Biochemist: The target is a DUF1024 family protein from Staphylococcus, and the binder is a 76-residue minibinder.
Target sequence: MENVRKEVVNKGKALVDVAHYGGELKGYRKVIDLICSKMDDAQDETYGILGDLLDLVSDNYNQVNILEEKANKQLNDILDKKITSSDECLATESDNA
Starting binder sequence: MARALSRDGRAIYYRRILGEEARPRLRRFLINLVRFLRQSGITDREIIYRIAYILARRYYDDDPEAIDEILRQVLN

Predicted complex (target, then binder):
């Protein structure tokens, strides 16, 4: 009854999540590039502060990277799985990204 | 840039990783997006290409040649 609508919504949500995280990664890449560019011209304390910022931004990038990979896997699984009457014909052990 | 590579290992490391991950990530997105569109009933190659190109440019990469190359492979 509502399974088809929920599946369509879930598929669309997975695509939106992938695009959302993809856009965040692109944004973080630009920030990381900027920080690295400023470190090329920096010295002493400024260099250290920029290095600390690089570490912080990179931690956020790595966290979003995990989410984007999971969202991609979810989308791919939905696209592959479609409608299986059971969950046994899928490799459940590799459900994690 | 060679000078950036010899200046700080952390900056070199992050720049390298970001460069190495971009193309596979774009490809993965485009494969799934094209499949999504086809399963949604959108099968016209030109329409799929335009939608996928716009979204790839927006969310994954600004390089038109990379997007075009991968889309031609995926749509084949």
């Amino acid at each position: 009854m509502e399974n088809v609508r929920k599946e369509v919504v879930n598929k669309g949500k997975a695509l939106v999540d992938v695009a959302h995280y993809g856009g965040e990664l692109k944004g973080y890449r630009k920030v990381i590039d900027l920080i690295c560019s400023k470190m090329d011209d920096a010295q002493d304390e400024t260099y250290g502060i920029l290095g600390d910022l690089l570490d912080l931004v990179s931690d956020n990038y790595n966290q979003v990277n995990i989410l984007e990979e999971k969202a991609n896997k979810q989308l791919n699984d939905i696209l592959d799985k479609k409608i299986t009457s059971s969950d046994e014909c899928l490799a459940t052990e590799s459900d994690n990204a | 840039m060679a000078r950036a590579l010899s200046r700080d290992g952390r900056a070199i490391y992050y720049r390298r990783i970001l460069g190495e991950e971009a193309r596979p990530r774009l490809r993965r997105f485009l494969i799934n997006l094209v499949r999504f569109l086809r399963q949604s009933g959108i099968t016209d190659r030109e329409i799929i290409y335009r939608i996928a190109y716009i979204l790839a440019r927006r969310y994954y990469d600004d390089d038109p040649e990379a997007i075009d190359e991968i889309l031609r492979q995926v749509l084949n």
Everything we discuss, structures and effects alike, is computed from predicted complexes and their interfaces; none of it is measured. The first variant carries p.Asn32Trp and p.Leu33Thr, neighbours on binder helix 1. What happens?

Structural biologist: It is a poorer predicted binder, so the parent sequence stays. In the parent, the binder's Asn32 hydrogen-bonds to target Asn72 and touches Leu75 and Leu79. Trp32 keeps all that and adds Asn76. Binder Leu33 rests on target Leu15, a contact Thr33 almost loses. Swapping a nonpolar side chain for a smaller, polar one may be the cost, but the pair can't be separated.

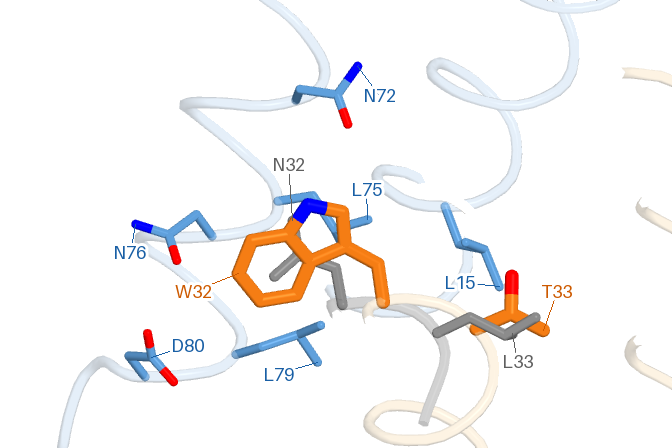
Close-up of p.Asn32Trp and p.Leu33Thr, with old side chains gray, new ones orange and target residues Leu15, Asn72, Leu75, Asn76, Leu79 and Asp80 blue. Each close-up shows one of several predicted models, with close polar atoms joined by dashes; only those that persist from model to model count as bonds in the text.

Biochemist: Next, from the same parent, p.Asn32Glu with p.Arg35Lys, a turn apart on helix 1.

Structural biologist: Computed binding goes down, and neither replacement is kept. Glu32 trades the hydrogen bond to target Asn72 for one to Asn76, and still touches Leu75 and Leu79. Lys35 keeps the parent arginine's salt bridge with target Asp80 and its contact with Leu79, but loses hydrogen bonds to Asn76 and the Leu79 backbone. Lysine has fewer hydrogen-bonding groups than arginine, which may contribute.

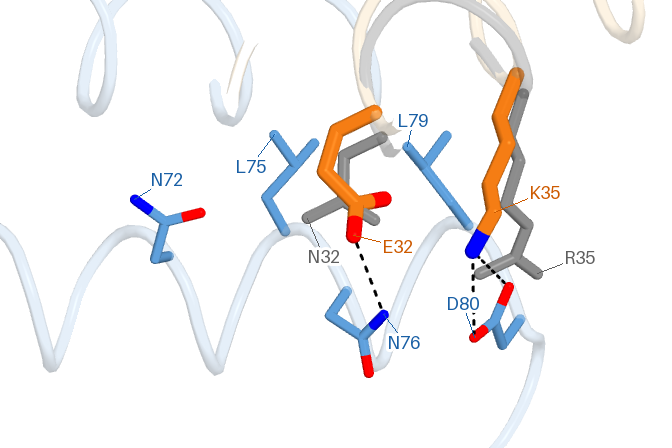
Close-up of p.Asn32Glu and p.Arg35Lys, with target residues Asn72, Leu75, Asn76, Leu79 and Asp80.

Biochemist: And two aromatics side by side, p.Asn32Phe and p.Leu33Phe?

Structural biologist: This variant also underperforms in silico, leaving the parent unchanged. Phe32 gives up the hydrogen bond to target Asn72 but lies against Asn72, Leu75, Asn76 and Leu79. Phe33 still meets Leu15. The contacts look fuller, not poorer, so they don't explain the loss.

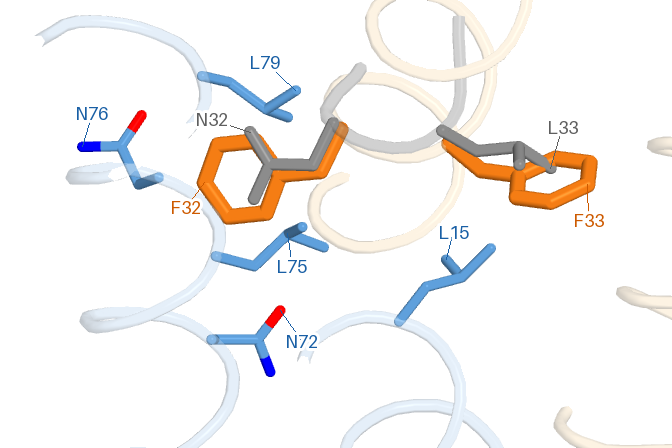
Close-up of p.Asn32Phe and p.Leu33Phe, with target residues Asn72, Leu75, Asn76, Leu79 and Leu15.

Biochemist: Now p.Phe29Met and p.Arg35Glu, both still on helix 1.

Structural biologist: A large predicted loss; the parent stands. The model no longer places the binder with confidence, so there are no new contacts to read. In the parent, binder Phe29 packs against target Val18, and Arg35 pairs with Asp80. Glu35 would put a negative charge where the partner is already negative, a likely problem, though p.Phe29Met may share the blame.

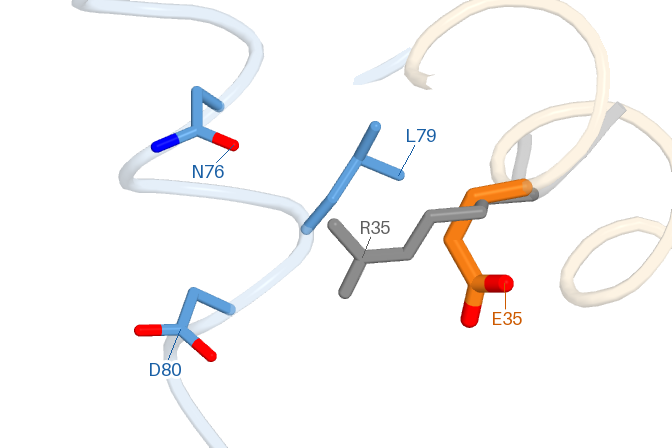
Close-up of p.Arg35Glu, with target residues Asn76, Leu79 and Asp80.

Biochemist: Then p.Ala11Lys, on helix 1, with p.Glu65Ala, on helix 3.

Structural biologist: This one is a better predicted binder, and both replacements carry forward into the parent sequence. Ala11 makes only slight contact with target Cys36 and Leu54. Lys11 packs against Cys36 and Met39 and forms a salt bridge with Asp40. Position 65 has no steady target contact before or after. The new charge pair is a plausible source of the gain, but p.Glu65Ala isn't tested alone.

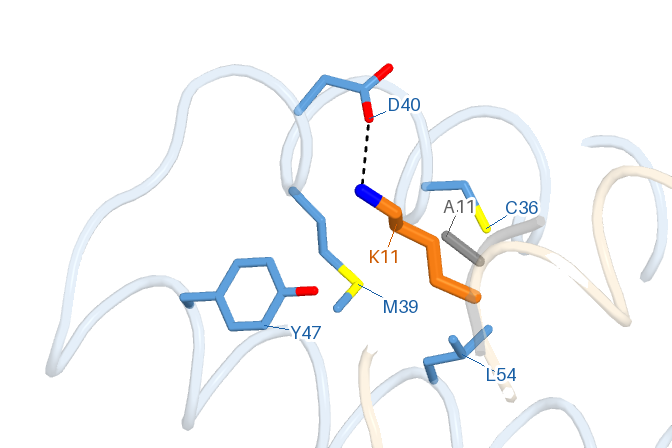
Close-up of p.Ala11Lys, with target residues Cys36, Met39, Asp40, Tyr47 and Leu54.

Biochemist: On that new parent, p.Arg28Val on helix 1 and p.Asp62Glu in a loop.

Structural biologist: Binding is predicted to weaken greatly, so both are dropped. Binder Arg28 has a salt bridge with target Glu68 and packs on Asn72; Val28 only grazes Asn72. Binder Asp62 pairs with target Lys26 and Lys30, and Glu62 reaches neither, despite having the same charge. Nearby, Tyr59 and Tyr60 each lose a hydrogen bond to the target's backbone. Lost charge pairing may explain much of this, without saying which replacement matters more.

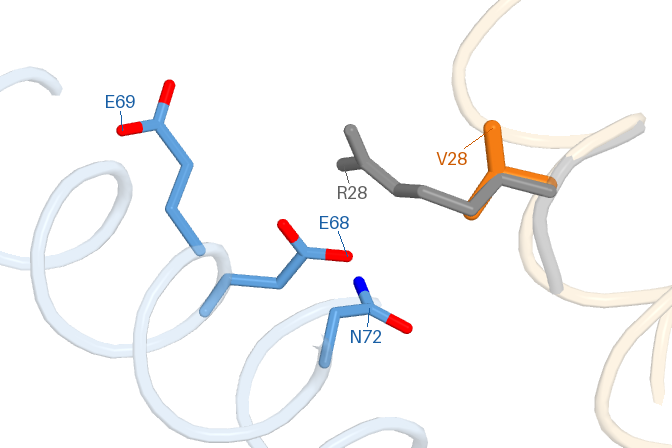
Close-up of p.Arg28Val, with target residues Glu68, Glu69 and Asn72.

Biochemist: A single replacement next: p.Tyr60Gln, on helix 2.

Structural biologist: Computed binding is essentially unchanged, and the parent is retained. Tyr60 hydrogen-bonds to target Glu68 and the Val18 backbone, and packs on Gly22. Gln60 loses all three contacts; what remains is the hydrogen bond from the binder's own backbone to Arg29. The contacts alone would suggest a loss, so the flat result is unexplained.

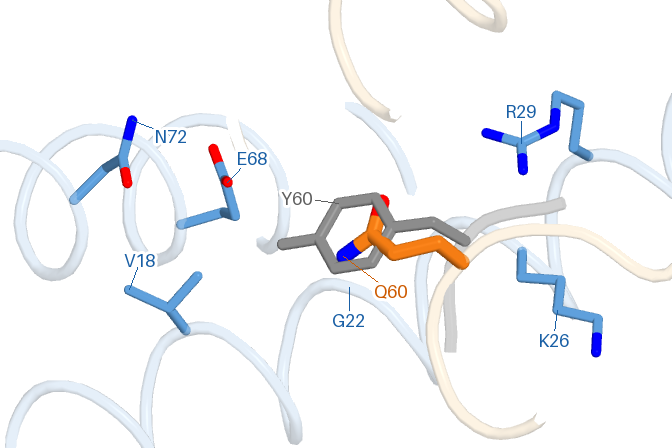
Close-up of p.Tyr60Gln, with target residues Val18, Gly22, Lys26, Arg29, Glu68 and Asn72.

Biochemist: What about p.Arg28Val again, this time with p.Phe36Leu, one helix face further along?

Structural biologist: The pair gives a predicted loss and isn't adopted. Val28 again gives up the salt bridge with target Glu68 and nearly all contact with Asn72. Leu36 holds on to Lys11 and Leu15, swapping Phe36's contact with Gly12 for one with Leu79. Since position 36 stays well packed, the missing charge at 28 is the likelier cost, though that is only an inference.

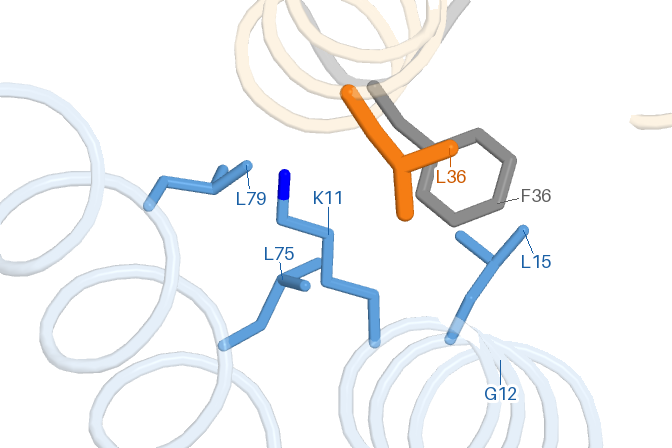
Close-up of p.Phe36Leu, with target residues Lys11, Gly12, Leu15, Leu75 and Leu79.

Biochemist: Back to position 32, with p.Asn32Ala, plus p.Ile70Ala on helix 3.

Structural biologist: The variant outperforms its parent in silico, so both replacements join the parent sequence. In that parent, Asn32 touches target Leu75 and Leu79 without a steady hydrogen bond. Ala32 keeps only Leu75. Position 70 has no steady target contact either way. A small, nonpolar side chain may suit the spot beside Leu75, but the credit belongs to the pair.

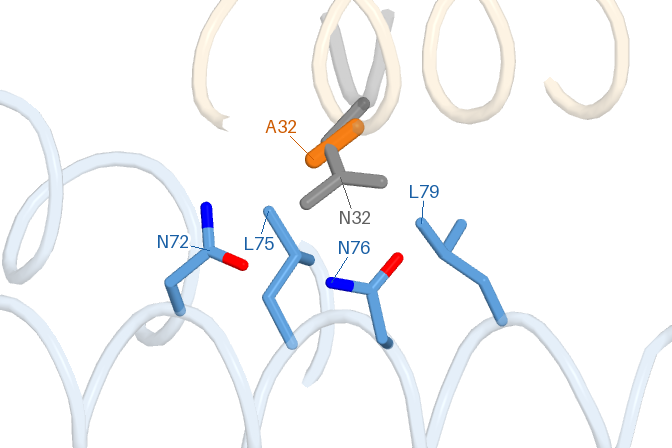
Close-up of p.Asn32Ala, with target residues Asn72, Leu75, Asn76 and Leu79.

Biochemist: Now p.Leu18Glu and p.Leu33Ile, both on helix 1.

Structural biologist: Computed binding drops sharply, and the parent is unchanged. The predicted placement is no longer reliable. Binder Leu18 normally packs on target Arg29, Ile32 and Tyr61, while Leu33 packs on Leu15. A charged Glu18 is a poor match for the nonpolar contact with Ile32, which may be the main fault; p.Leu33Ile is a much milder change.

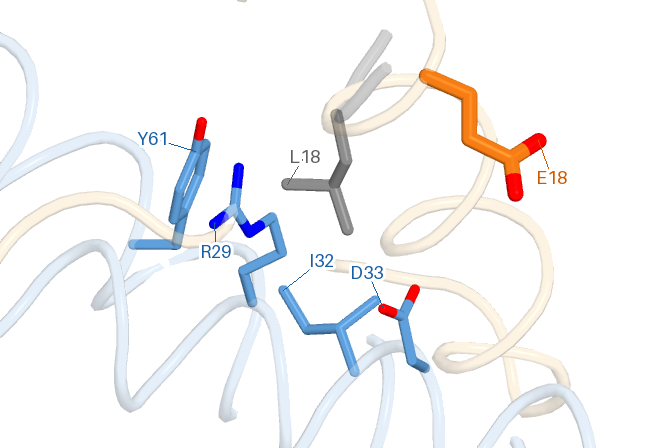
Close-up of p.Leu18Glu, with the variant laid onto the earlier design's pose and target residues Arg29, Ile32, Asp33 and Tyr61.

Biochemist: Another single replacement: p.Asp8Glu, near the start of helix 1.

Structural biologist: It is predicted to strengthen binding and becomes part of the parent. Asp8 hydrogen-bonds to target Tyr47 through its side chain. Glu8 does the same, and the binder's backbone at that position adds a second hydrogen bond to Tyr47. With nothing else changed, the gain belongs to this replacement, and the extra hydrogen bond may account for it.

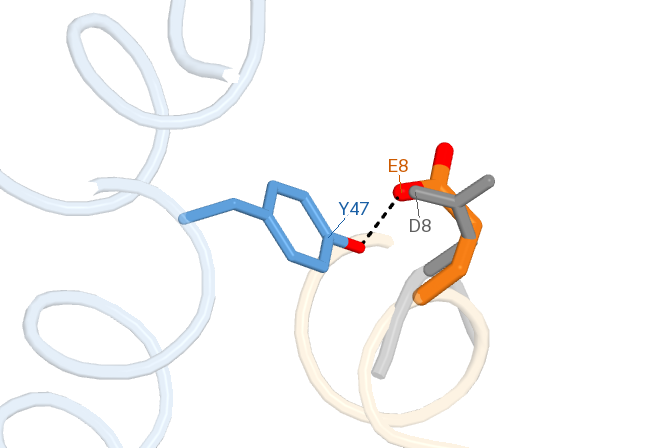
Close-up of p.Asp8Glu, with target residue Tyr47.

Biochemist: Then two arginines on helix 1 go: p.Arg7Gln and p.Arg25Ala.

Structural biologist: A predicted loss, so both arginines stay. Arg7 has a salt bridge with target Asp52 and packs on Met39, Tyr47, Gly48 and Gly51. Gln7 hydrogen-bonds to Asp52 and the Gly48 backbone but touches only Gly51 besides. Ala25 loses everything Arg25 had: packing on Leu25 and Glu68, and hydrogen bonds to Tyr61 and Asn65. Losing two positive charges near acidic target residues probably hurts.

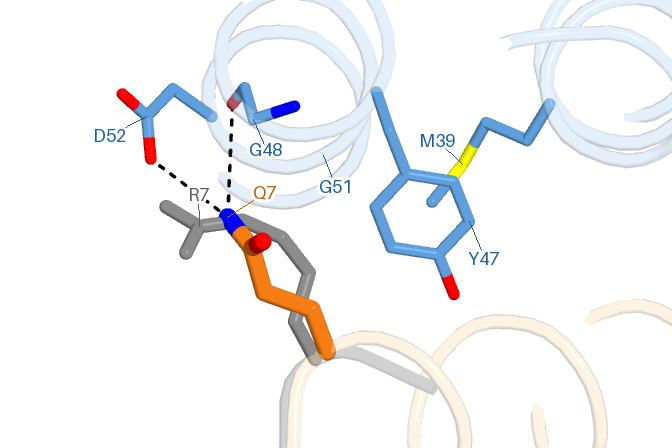
Close-up of p.Arg7Gln, with target residues Met39, Tyr47, Gly48, Gly51 and Asp52.

Biochemist: Position 60 returns as p.Tyr60Met, alongside p.Met1Pro at the loose N-terminus.

Structural biologist: The variant is a poorer predicted binder and goes no further. Met60 keeps its contact with target Gly22 but loses Glu68, the Val18 backbone and the backbone hydrogen bond to Arg29. Residue 1 has no steady target contact in either version. Methionine's side chain can't replace tyrosine's hydrogen bonds, yet p.Tyr60Gln loses them too at no predicted cost, so the cause remains open.

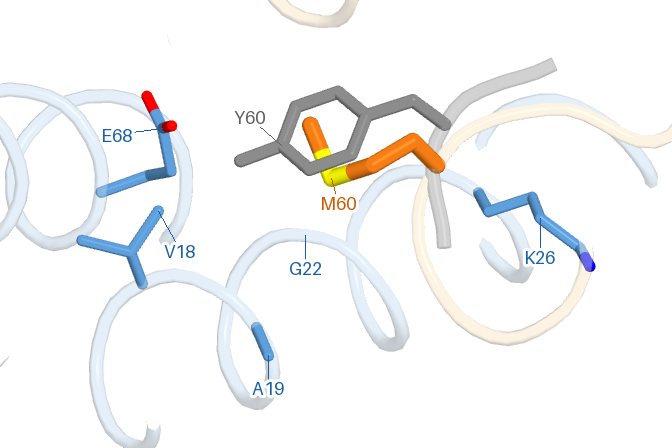
Close-up of p.Tyr60Met, with target residues Val18, Ala19, Gly22, Lys26 and Glu68.

Biochemist: How about p.Leu18Val with p.Phe36Met?

Structural biologist: There is no real predicted change, and the parent keeps its Leu18 and Phe36. Val18 still packs on target Arg29, Ile32 and Tyr61. Met36 stays on Lys11 and Leu15, exchanging Gly12 for Leu79. Nonpolar character is preserved at both positions, which fits the level result.

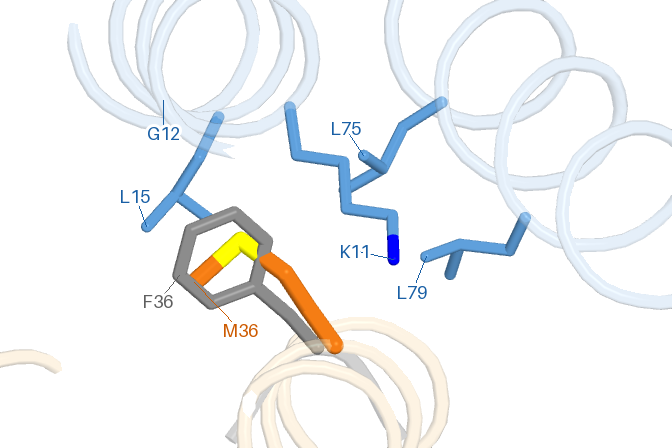
Close-up of p.Phe36Met, with target residues Lys11, Gly12, Leu15, Leu75 and Leu79.

Biochemist: Next, p.Arg15Lys together with p.Arg28Val.

Structural biologist: Binding is predicted to fall steeply, and the parent holds. The whole binder shifts on the target. Arg15 packs on target Cys36 and pairs with Asp40, whereas Lys15 finds no steady partner. Val28 now meets Leu79 and Ile83. Glu8 loses its backbone hydrogen bond to Tyr47, and Glu21 its hydrogen bond to Tyr61. Lysine keeps the positive charge, so charge alone doesn't explain the result, and the shift blurs each replacement's part.

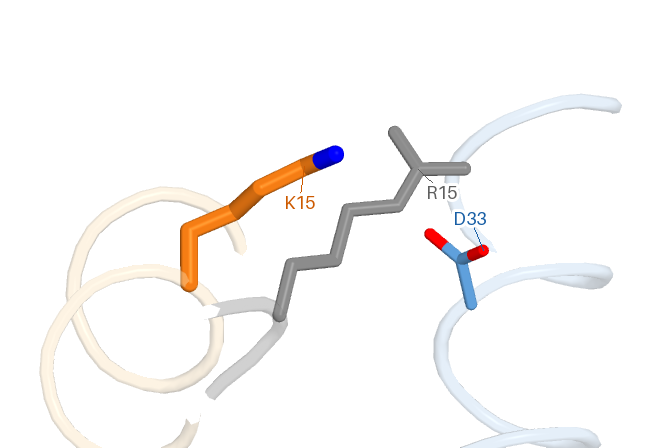
Close-up of p.Arg15Lys, with the old binder laid onto the new pose and target residue Asp33.

Biochemist: And p.Tyr60Arg with p.Asp62Ile?

Structural biologist: A severe predicted loss; neither is taken up. Arg60 gains a salt bridge with target Glu68 but loses Tyr60's other contacts, with Val18, Gly22 and Arg29. Ile62 abandons the salt bridges with Lys26 and Lys30. Binder Asp61 moves against Lys26 but also comes near target Asp33, a like charge. An uncharged residue facing two lysines is a reasonable suspect, though not an isolated one.

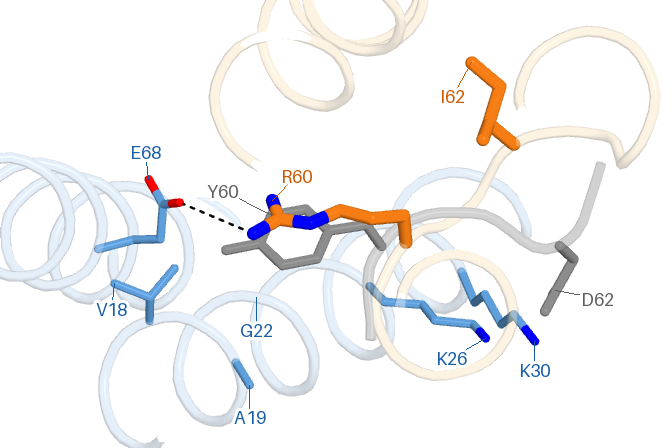
Close-up of p.Tyr60Arg and p.Asp62Ile, with target residues Val18, Ala19, Gly22, Lys26, Lys30 and Glu68.

Biochemist: Now p.Glu8Asp, restoring the original residue, with p.Ala22Gly on the same helix.

Structural biologist: Computed binding goes down by a wide margin, so Glu8 and Ala22 remain. Asp8 keeps its side-chain hydrogen bond to target Tyr47, but the backbone one disappears. Gly22 scarcely meets Arg29, which Ala22 packs against. Glycine also tends to loosen helices, so it may add to the loss, though the two effects aren't separated.

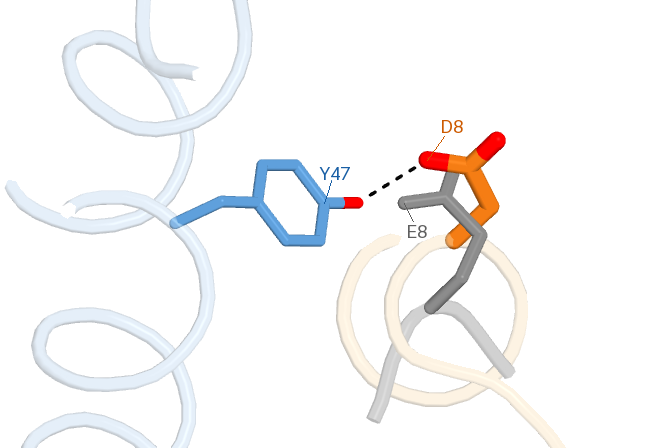
Close-up of p.Glu8Asp, with target residue Tyr47.

Biochemist: Last pair: p.Arg7Glu and p.Tyr14Glu.

Structural biologist: This variant fares far worse in silico, and the binder shifts again. Glu7 loses the salt bridge with target Asp52 and keeps only Tyr47. Tyr14 packs on Ser58 and hydrogen-bonds to Asn62; Glu14 instead touches Cys36 and sits near Asp33, another negative charge. Glu8 and Arg10 also lose their bonds to Tyr47 and Asp55. Adding acids beside an acidic surface probably drives much of this.

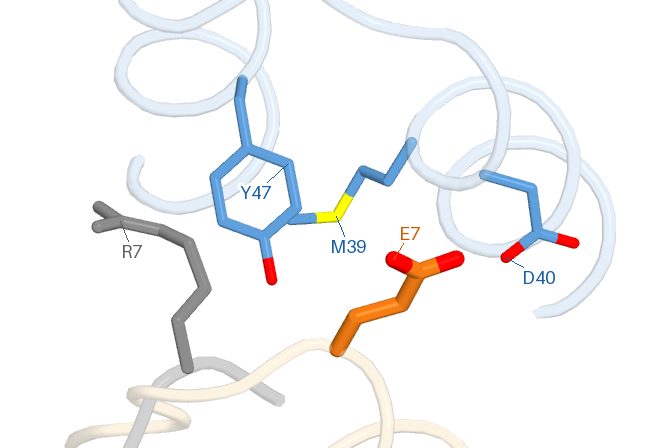
Close-up of p.Arg7Glu, with the old binder laid onto the new pose and target residues Met39, Asp40 and Tyr47.

Biochemist: So which sequence ends up as the overall best?

Structural biologist: The parent carrying p.Asp8Glu, p.Ala11Lys, p.Asn32Ala, p.Glu65Ala and p.Ile70Ala. Its predicted gain over the starting design is large.
Final binder sequence: MARALSREGRKIYYRRILGEEARPRLRRFLIALVRFLRQSGITDREIIYRIAYILARRYYDDDPAAIDEALRQVLN

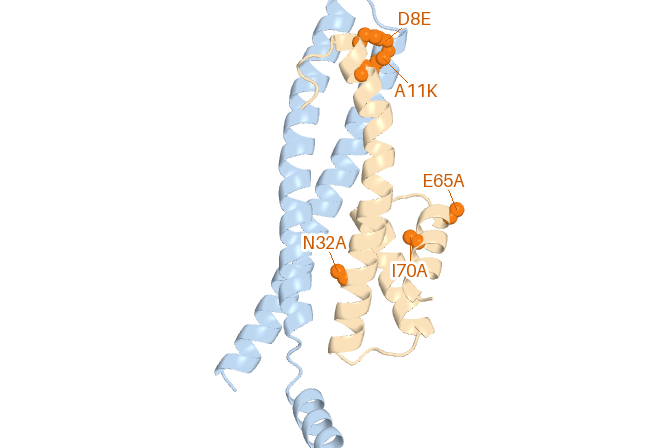
The whole final complex, target pale blue and binder pale orange, with the side chains that differ from the start as orange spheres.

Biochemist: What does this target want from a binder?

Structural biologist: The predictions favor a helix 1 that matches the target's acidic residues with positive charge: Arg7 to Asp52, Arg10 to Asp55, Lys11 and Arg15 to Asp40, and Arg35 to Asp80. Arginine looks safer than lysine at 15 and 35, though both lysines were tried only in pairs. Keep Arg25 and Arg28 too; every variant lacking either does worse, always with a second replacement present.

Between those charges, positions 18, 29, 33 and 36 call for nonpolar side chains against Leu15, Val18 and Ile32. Valine at 18 and methionine at 36 are tolerated together; at 33, leucine is the safest choice. Position 32 favors small alanine over larger or charged residues, with the caveat that it arrived with p.Ile70Ala.

Glu8 suits Tyr47, the clearest single lesson here. Asp62 suits Lys26 and Lys30, and even glutamate there appears in a losing pair. Position 60 accepts glutamine, while methionine and arginine appear only in losing pairs. Above all, avoid acids at 7, 14, 18 and 35, and be wary of glycine at 22.